# Minibinder design against an Actinocrinis helix-turn-helix transcriptional regulator

Target sequence (possibly one domain of the protein): MSSSADDSGSREGAAAHRLGAALRLRRLEMGLSQRQLARLIGLSAHSNLGDYERGQRIPPGDIVVACEQLLSVEPDYLQALRREALSERARRLCSIYDTAARPAIRRSPD

Starting binder sequence: SYYDYYYDPDIQRAYRAMKRFFRRRGLPPPRSYEEFYDAFSSGGLPNYPDPDDPYDMAYAADYFRRRRR

The two are predicted to dock like this:
């Protein structure tokens, strides 16, 4: 049985998990707690940072920019991962909503 | 960077799919692509509202309803 603590098998989360892992790694390299980093980048709720690092939420673009600057990450590295995560989310959302809308008859051309 | 994501054809398709689905369910859809994109790309909504999760649907409906004032 696969681990219930990791939903990385969900198609929504592969690029989001890579982004989250990259954020977590850089934060730990800088010796910062989640609360400390949240404070430095202007997040009022540090629980959002935990969700970002676990790949459960995709951080906003301005938060990624702030993280790139604060954590001395190469420009565009985290932003590119964010672009991939948003594209993945969009494809999954489109598939889910099309399936939920038409369970009996397909509308897509075959 | 905002511009790089705004015109992604996958995100455009997701907008149209969500709008169609909400209309069929009688739920308040996003009123424009801009409204959808802001909710979609920010932390304002869950990663994506799961149509089989009533809490996600209620949250999303309330989110877009609030913008009708």
């Amino acid at each position: 049985m696969s681990s219930s603590a990791d939903d990385s098998g969900s198609r929504e989360g592969a690029a989001a998990h890579r982004l989250g892992a990259a954020l977590r790694l850089r934060r730990l390299e800088m010796g910062l707690s989640q609360r400390q980093l949240a404070r430095l980048i202007g997040l009022s709720a540090h629980s959002n940072l935990g969700d970002y690092e676990r790949g459960q939420r995709i951080p906003p673009g301005d938060i990624v920019v702030a993280c790139e600057q604060l954590l001395s990450v190469e420009p565009d590295y985290l932003q590119a991962l964010r672009r991939e995560a948003l594209s993945e989310r969009a494809r999954r959302l489109c598939s889910i909503y099309d399936t939920a809308a038409r369970p009996a008859i397909r509308r897509s051309p075959d | 960077s905002y511009y790089d994501y705004y015109y992604d054809p996958d995100i455009q398709r997701a907008y149209r799919a969500m709008k169609r689905f909400f209309r069929r369910r009688g739920l308040p859809p996003p009123r424009s692509y801009e409204e959808f994109y802001d909710a979609f790309s920010s932390g304002g909504l869950p990663n994506y509202p799961d149509p089989d999760d009533p809490y996600d649907m209620a949250y999303a409906a309330d989110y877009f309803r609030r913008r009708r004032r």

All structures and effects on binding described here were predicted by computer, and none was measured experimentally.

## Binder contacts along the target helix

Round 1 made S1A/F21V/P49F/M57T, which was predicted to be strongly deleterious. In the starting binder, Phe21 in helix 2 lay against the target's Tyr97, Ala100 and Ala101, and loop residue Pro49 made a backbone hydrogen bond to Tyr97. Met57 grazed that tyrosine, and Ser1 grazed the target's Gln79. The variant could not be placed reliably, so no single change could be blamed, and the starting design was kept.

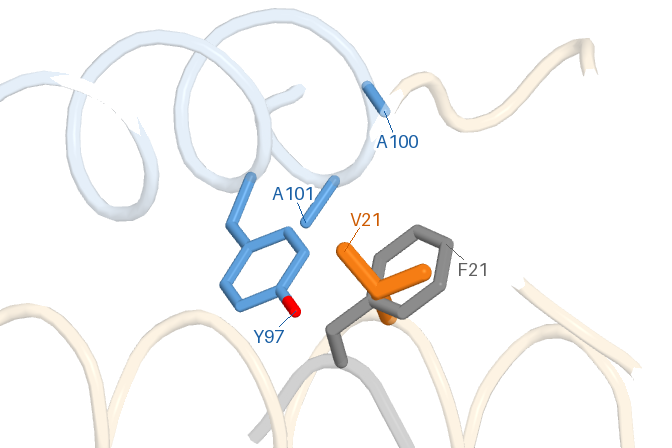
F21V beside the target's Tyr97, Ala100 and Ala101, with the old side chain gray, the new one orange and target residues blue. Here and below, any dashes link polar atoms that lie close in one sampled model; the text counts only contacts that most of the models share.

In round 2, D8N was expected to help. The binder's loop residue Asp8 had only brushed the target's Ser87, whereas Asn8 hydrogen-bonded to it, perhaps because an amide can donate as well as accept hydrogen bonds. Binder Phe36 also settled against the target's Leu93. This became the best design so far.

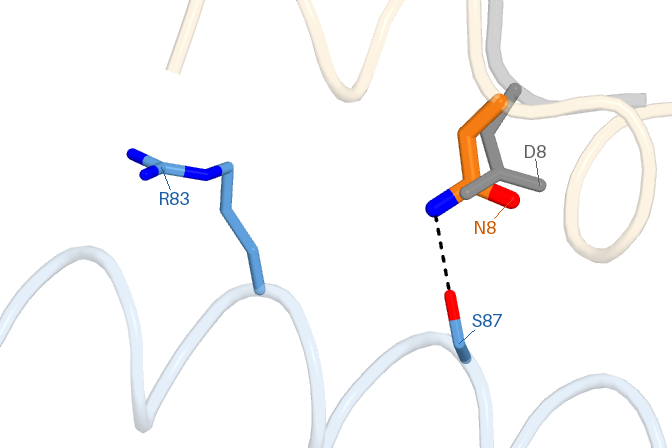
D8N with the target's Arg83 and Ser87.

Round 3 tried I11M/Y37I/F40Q/N47E, and the set was expected to hurt badly. Phe40, in binder helix 3, had nestled among the target's Leu86, Arg89, Ala90 and Leu93, while Gln40 only hydrogen-bonded to Arg89. Binder Met11 reached Leu86 as well as Ala90, Ile37 lost the tyrosine's faint contacts, and Glu47 stayed peripheral. Losing the aromatic ring from a largely nonpolar patch was a plausible cause, though it was not tested alone. The set was dropped.

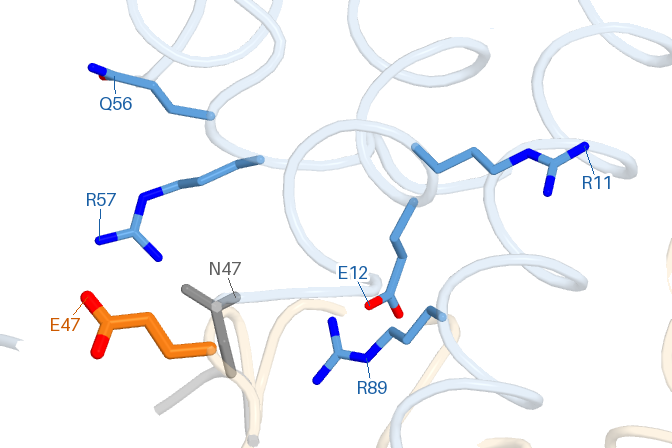
N47E with the target's Arg11, Glu12, Gln56, Arg57 and Arg89.

## The binder loop around position 47

N47D alone, in round 4, was predicted to be neutral. Binder Asn47 had skimmed several target residues, and Asp47 formed a salt bridge with the target's Arg89, while binder Phe36 left Leu93. An exposed ion pair competes with water, which may explain the lack of gain. The change was not kept.

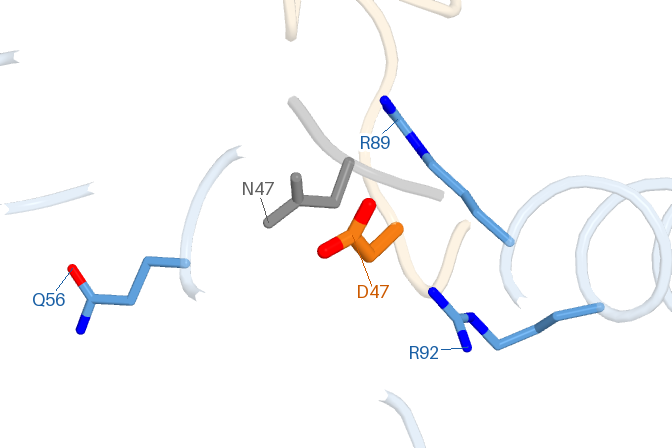
N47D with the target's Gln56, Arg89 and Arg92, the old binder superimposed on the new pose.

Round 5 combined N8D/Q12L/N47D/P51I, again with a neutral prediction. Binder Asp47 paired with the target's Arg11 this time, but Asp8 gave up the hydrogen bond to Ser87. Ile51 lost the proline's packing on the target's Ile96, Tyr97 and Ala100, and binder position 12 made no lasting contact either way. Gains and losses may have cancelled, and the round 2 design stayed.

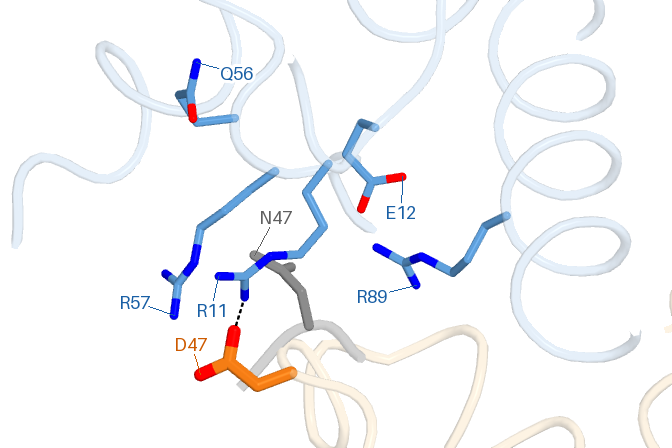
N47D with the target's Arg11, Glu12, Gln56, Arg57 and Arg89.

For round 6, F21A/N47D/P51V/Y55D was predicted to be beneficial. Binder Asp47 again formed a salt bridge with the target's Arg11. Of their predecessors' target contacts, Ala21 kept only Tyr97 and Val51 only Ala100, while position 55 in helix 4 remained off the interface. No change could be credited individually, but a large ring at binder position 21 was evidently dispensable. All four were carried forward.

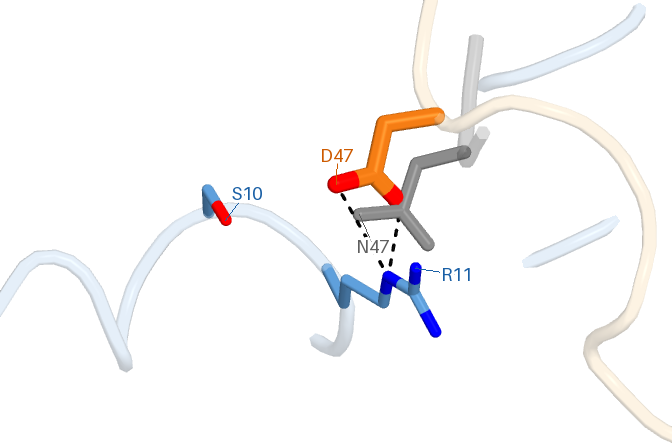
N47D with the target's Ser10 and Arg11, the old binder superimposed on the new pose.

## The binder's tail and the edge of helix 2

R68Q, in round 7, was expected to help. Neither residue at this position near the binder's C-terminus held any contact with the target. Elsewhere, binder Ser42 gained a backbone hydrogen bond to the target's Arg89, and Leu45 packed against that arginine. Removing a positive charge might suit an arginine-rich partner, but the effect was indirect and its cause uncertain. The variant became the best design so far.

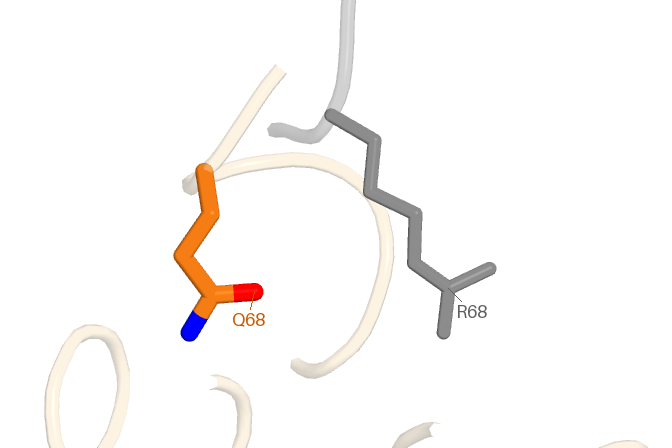
R68Q with no target residue near enough to draw, the old binder superimposed on the new pose.

Round 8 introduced R13L, which was predicted to be deleterious. In binder helix 2, arginine and leucine alike just grazed the target's Cys94. Binder Phe22 lost its hold on the target's Tyr97, and Ser42 and Leu45 lost theirs on Arg89. The local contacts did not explain this, and Arg13 was retained.

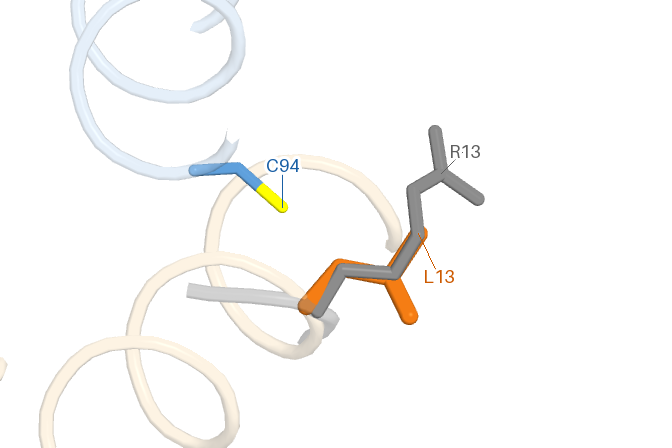
R13L with the target's Cys94.

## Binder helix 3 and the loop after it

In round 9, S41W was expected to hurt severely. Ser41, in binder helix 3, had sat lightly against the target's Arg82, Leu86 and Arg89, and with tryptophan no dependable complex was obtained. There was probably too little room for an indole ring, so serine stayed.

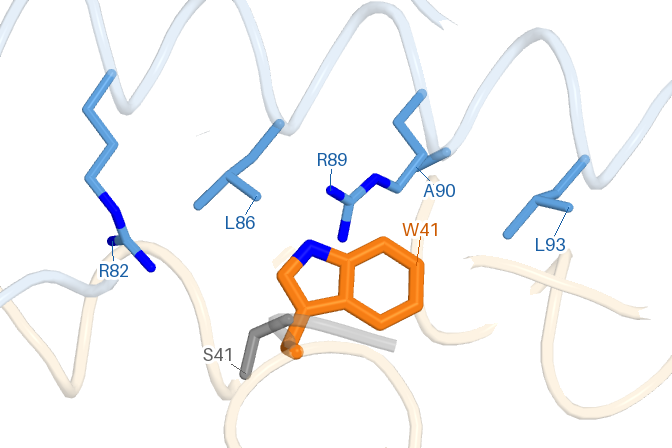
S41W with the target's Arg82, Leu86, Arg89, Ala90 and Leu93.

The prediction for round 10, D47L, was neutral. Binder Leu47 traded the salt bridge with the target's Arg11 for packing on Arg89 and Leu93, while binder Ser42 and Leu45 let go of Arg89. This loop position seemed able to use either charge or nonpolar contact. Asp47 was kept.

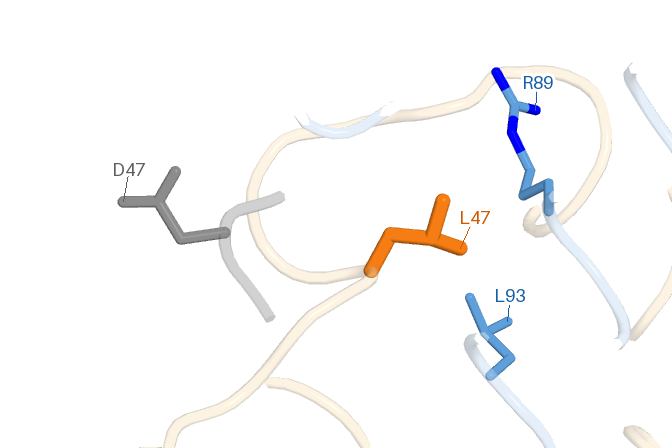
D47L with the target's Arg89 and Leu93, the old binder superimposed on the new pose.

Round 11 made A14Y/P46Q/P49F/M57L, a combination predicted to be highly deleterious. Binder Tyr14 extended the alanine's contacts with the target's Ala90 and Cys94 to Leu93 and Tyr97. Gln46 gained a hydrogen bond to the target's Arg89, and Leu57 stayed on Tyr97. However, Phe49 lost the proline's packing on Ile96 and Tyr97, binder Ala17 left Cys94, and Phe40 left Leu93. The tyrosine may have wedged the helices apart, or replacing the prolines may have reshaped the loop. None of these changes was kept.

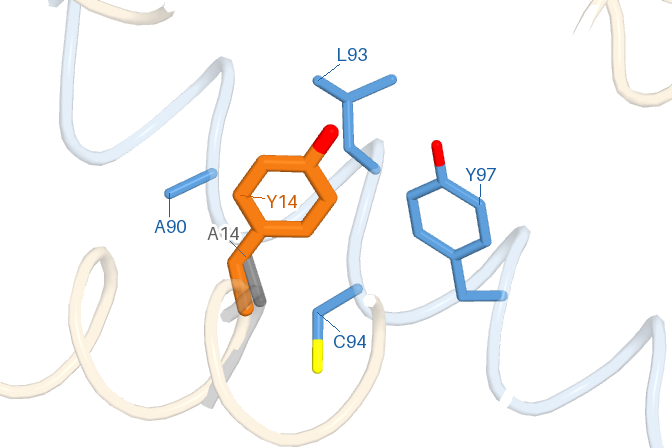
A14Y with the target's Ala90, Leu93, Cys94 and Tyr97.

G44L, in round 12, was expected to hurt considerably. The binder's Gly44 had only skimmed the target's Arg57, and leucine found no stable partner. Binder Phe40 and Ser42 lost their backbone hydrogen bonds to the target's Arg89, and Leu45 its packing there, although Asp47 gained a salt bridge to it. Glycine probably allowed a loop shape that leucine could not easily adopt, and it was retained.

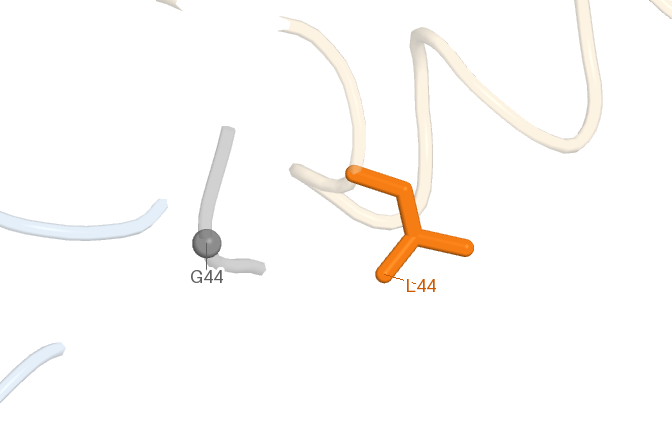
G44L with no target residue near enough to draw, the old binder superimposed on the new pose.

## Binder helix 2 and the aromatic contacts

Round 13 tested M18V, with no appreciable effect predicted. In binder helix 2, valine rested on the target's Tyr97 as methionine had, suggesting that a shorter nonpolar side chain was sufficient. Met18 remained.

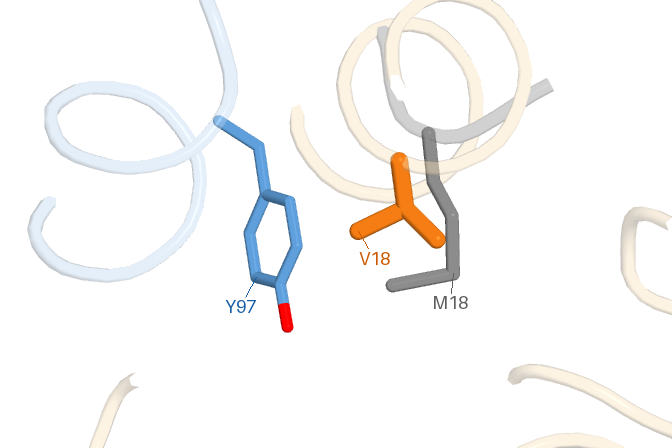
M18V with the target's Tyr97.

A17L followed in round 14 and was predicted to be strongly deleterious. Binder Leu17 kept the alanine's contacts with the target's Cys94 and Tyr97 and added Asp98. Despite some new contacts elsewhere, binder Ala21 and Phe22 came off Tyr97, and Ser42 lost its bond to Arg89. The extra bulk probably displaced helix 2 where it ran close to the target, so Ala17 stayed.

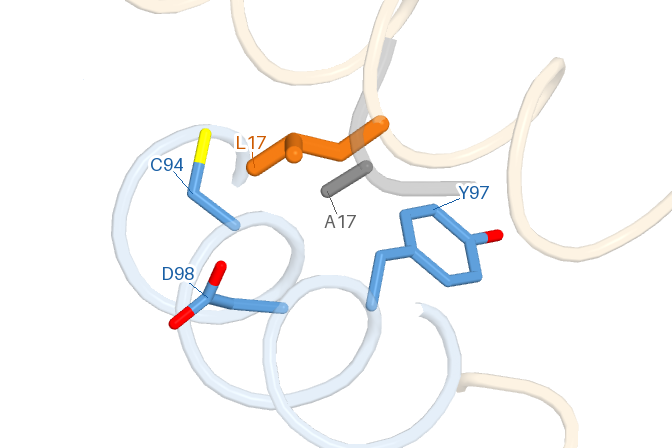
A17L with the target's Cys94, Tyr97 and Asp98.

In round 15, R25Q/F40Y/D47G/Y48F was expected to hurt greatly. No trustworthy binding arrangement emerged, leaving the cause open. The changes added a hydroxyl to binder Phe40 beside the target's Leu86 and Leu93, and removed the one on binder Tyr48, which had hydrogen-bonded to the backbone of the target's Arg11. They also removed the Asp47 carboxylate that had paired with Arg11, while binder Arg25 had no steady contact to lose. The set was discarded.

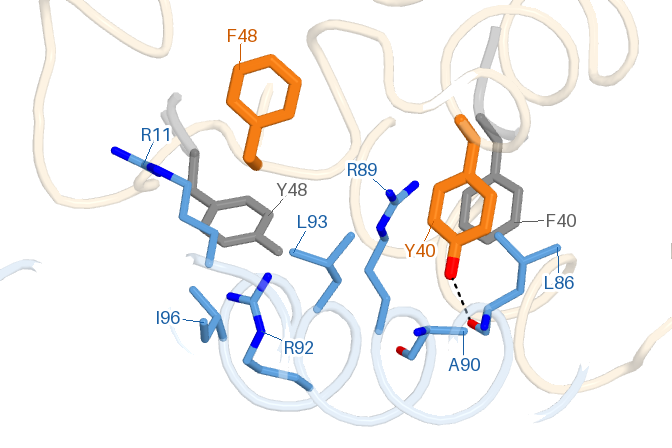
F40Y and Y48F with the target's Arg11, Leu86, Arg89, Ala90, Arg92, Leu93 and Ile96.

Round 16 made M18A, which was predicted to be deleterious. Binder Ala18 still touched the target's Tyr97, but Ser42 and Leu45 slipped off Arg89. Since valine had been tolerated, the position seemed to need more nonpolar volume than a methyl group. Methionine was kept.

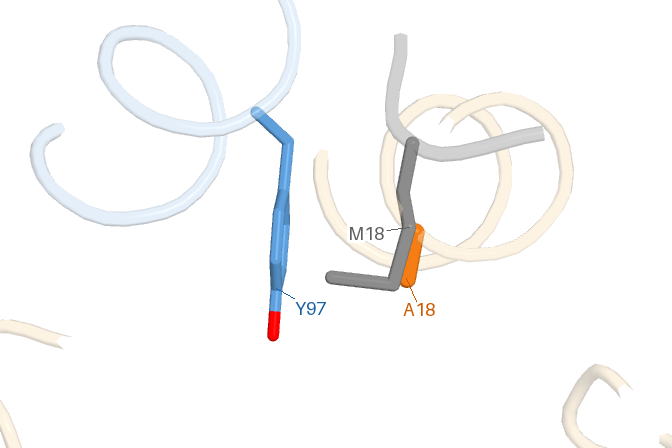
M18A with the target's Tyr97.

D10E, in round 17, was predicted to be neutral. In binder helix 2, glutamate preserved the aspartate's salt bridge to the target's Arg91 and hydrogen-bonded to Ser87, where aspartate had simply packed. Either acid apparently served, and Asp10 remained.

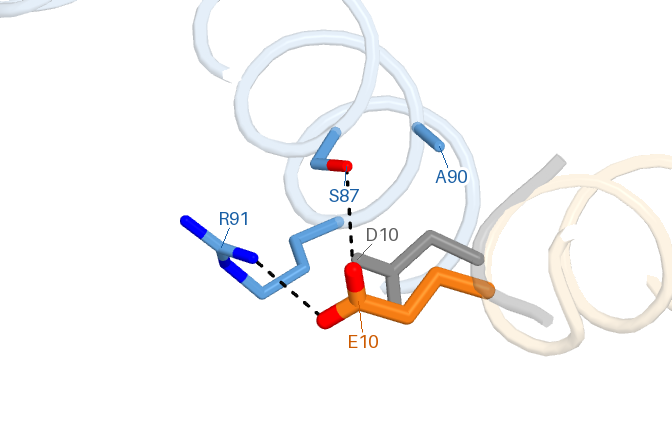
D10E with the target's Ser87, Ala90 and Arg91.

In round 18, Y48R was expected to hurt. Binder Tyr48 had lain against the target's Arg11, Arg92, Leu93 and Ile96 and hydrogen-bonded to the Arg11 backbone. Arginine kept only Arg92, bringing like charges together. New salt bridges from binder Asp47 to the target's Arg89 and Arg92 apparently did not offset the lost ring and the likely repulsion. Tyr48 stayed.

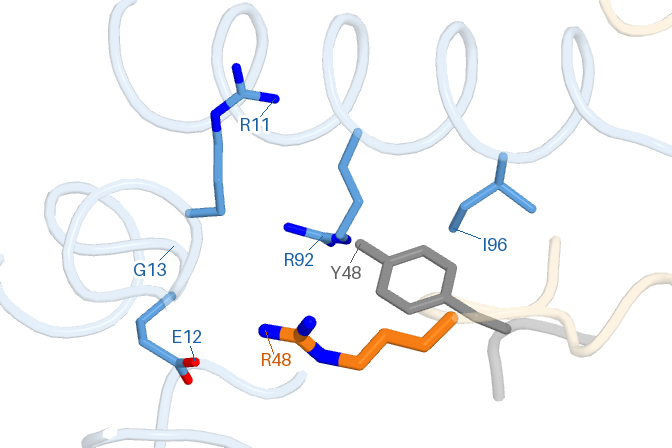
Y48R with the target's Arg11, Glu12, Gly13, Arg92 and Ile96, the old binder superimposed on the new pose.

## What the target wants from a binder

The best design overall came from round 7 and carried D8N/F21A/N47D/P51V/Y55D/R68Q. It was predicted to bind far better than the starting design, with a confidently modelled interface.

Final binder sequence: SYYDYYYNPDIQRAYRAMKRAFRRRGLPPPRSYEEFYDAFSSGGLPDYPDVDDPDDMAYAADYFRRRQR

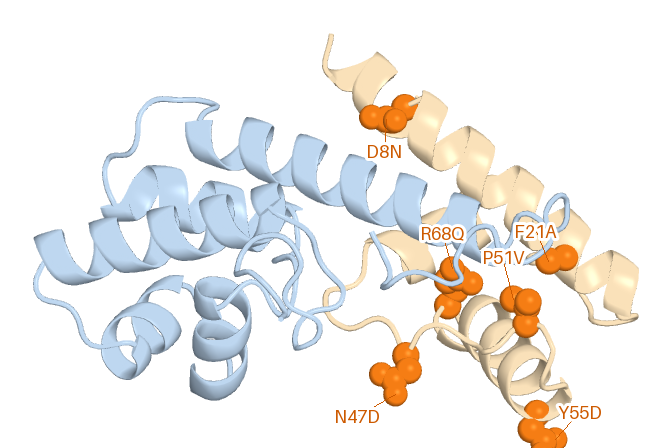
The final complex, with the target pale blue, the binder pale orange and side chains that differ from the start as orange spheres.

The predictions favored nonpolar cover along the target helix from Leu86 to Tyr97. Binder Phe40 covered Leu86, Ala90 and Leu93, while Tyr48 bridged Arg11 and the Arg92, Leu93 and Ile96 patch. Binder Met18, Phe22, Pro49 and Met57 gathered around Tyr97, with methionine or valine preferred over alanine at position 18. Support for Phe40, Pro49 and Ala14 came only from their contacts and from combined changes.

At the polar edges, the predictions favored asparagine at binder position 8 for the target's Ser87, and accepted either acid at position 10 for Arg91. Binder position 47 tolerated asparagine, aspartate or leucine. Away from the interface, glutamine was preferred to arginine at binder position 68, and arginine to leucine at the marginal position 13, both for unclear reasons.

Above all, they favored small residues at binder Ala17, Ser41 and Gly44, and probably Ala14. The changes to avoid were added bulk at those sites, even when it made new contacts, and a positive charge in place of the binder's Tyr48 beside the target's Arg92.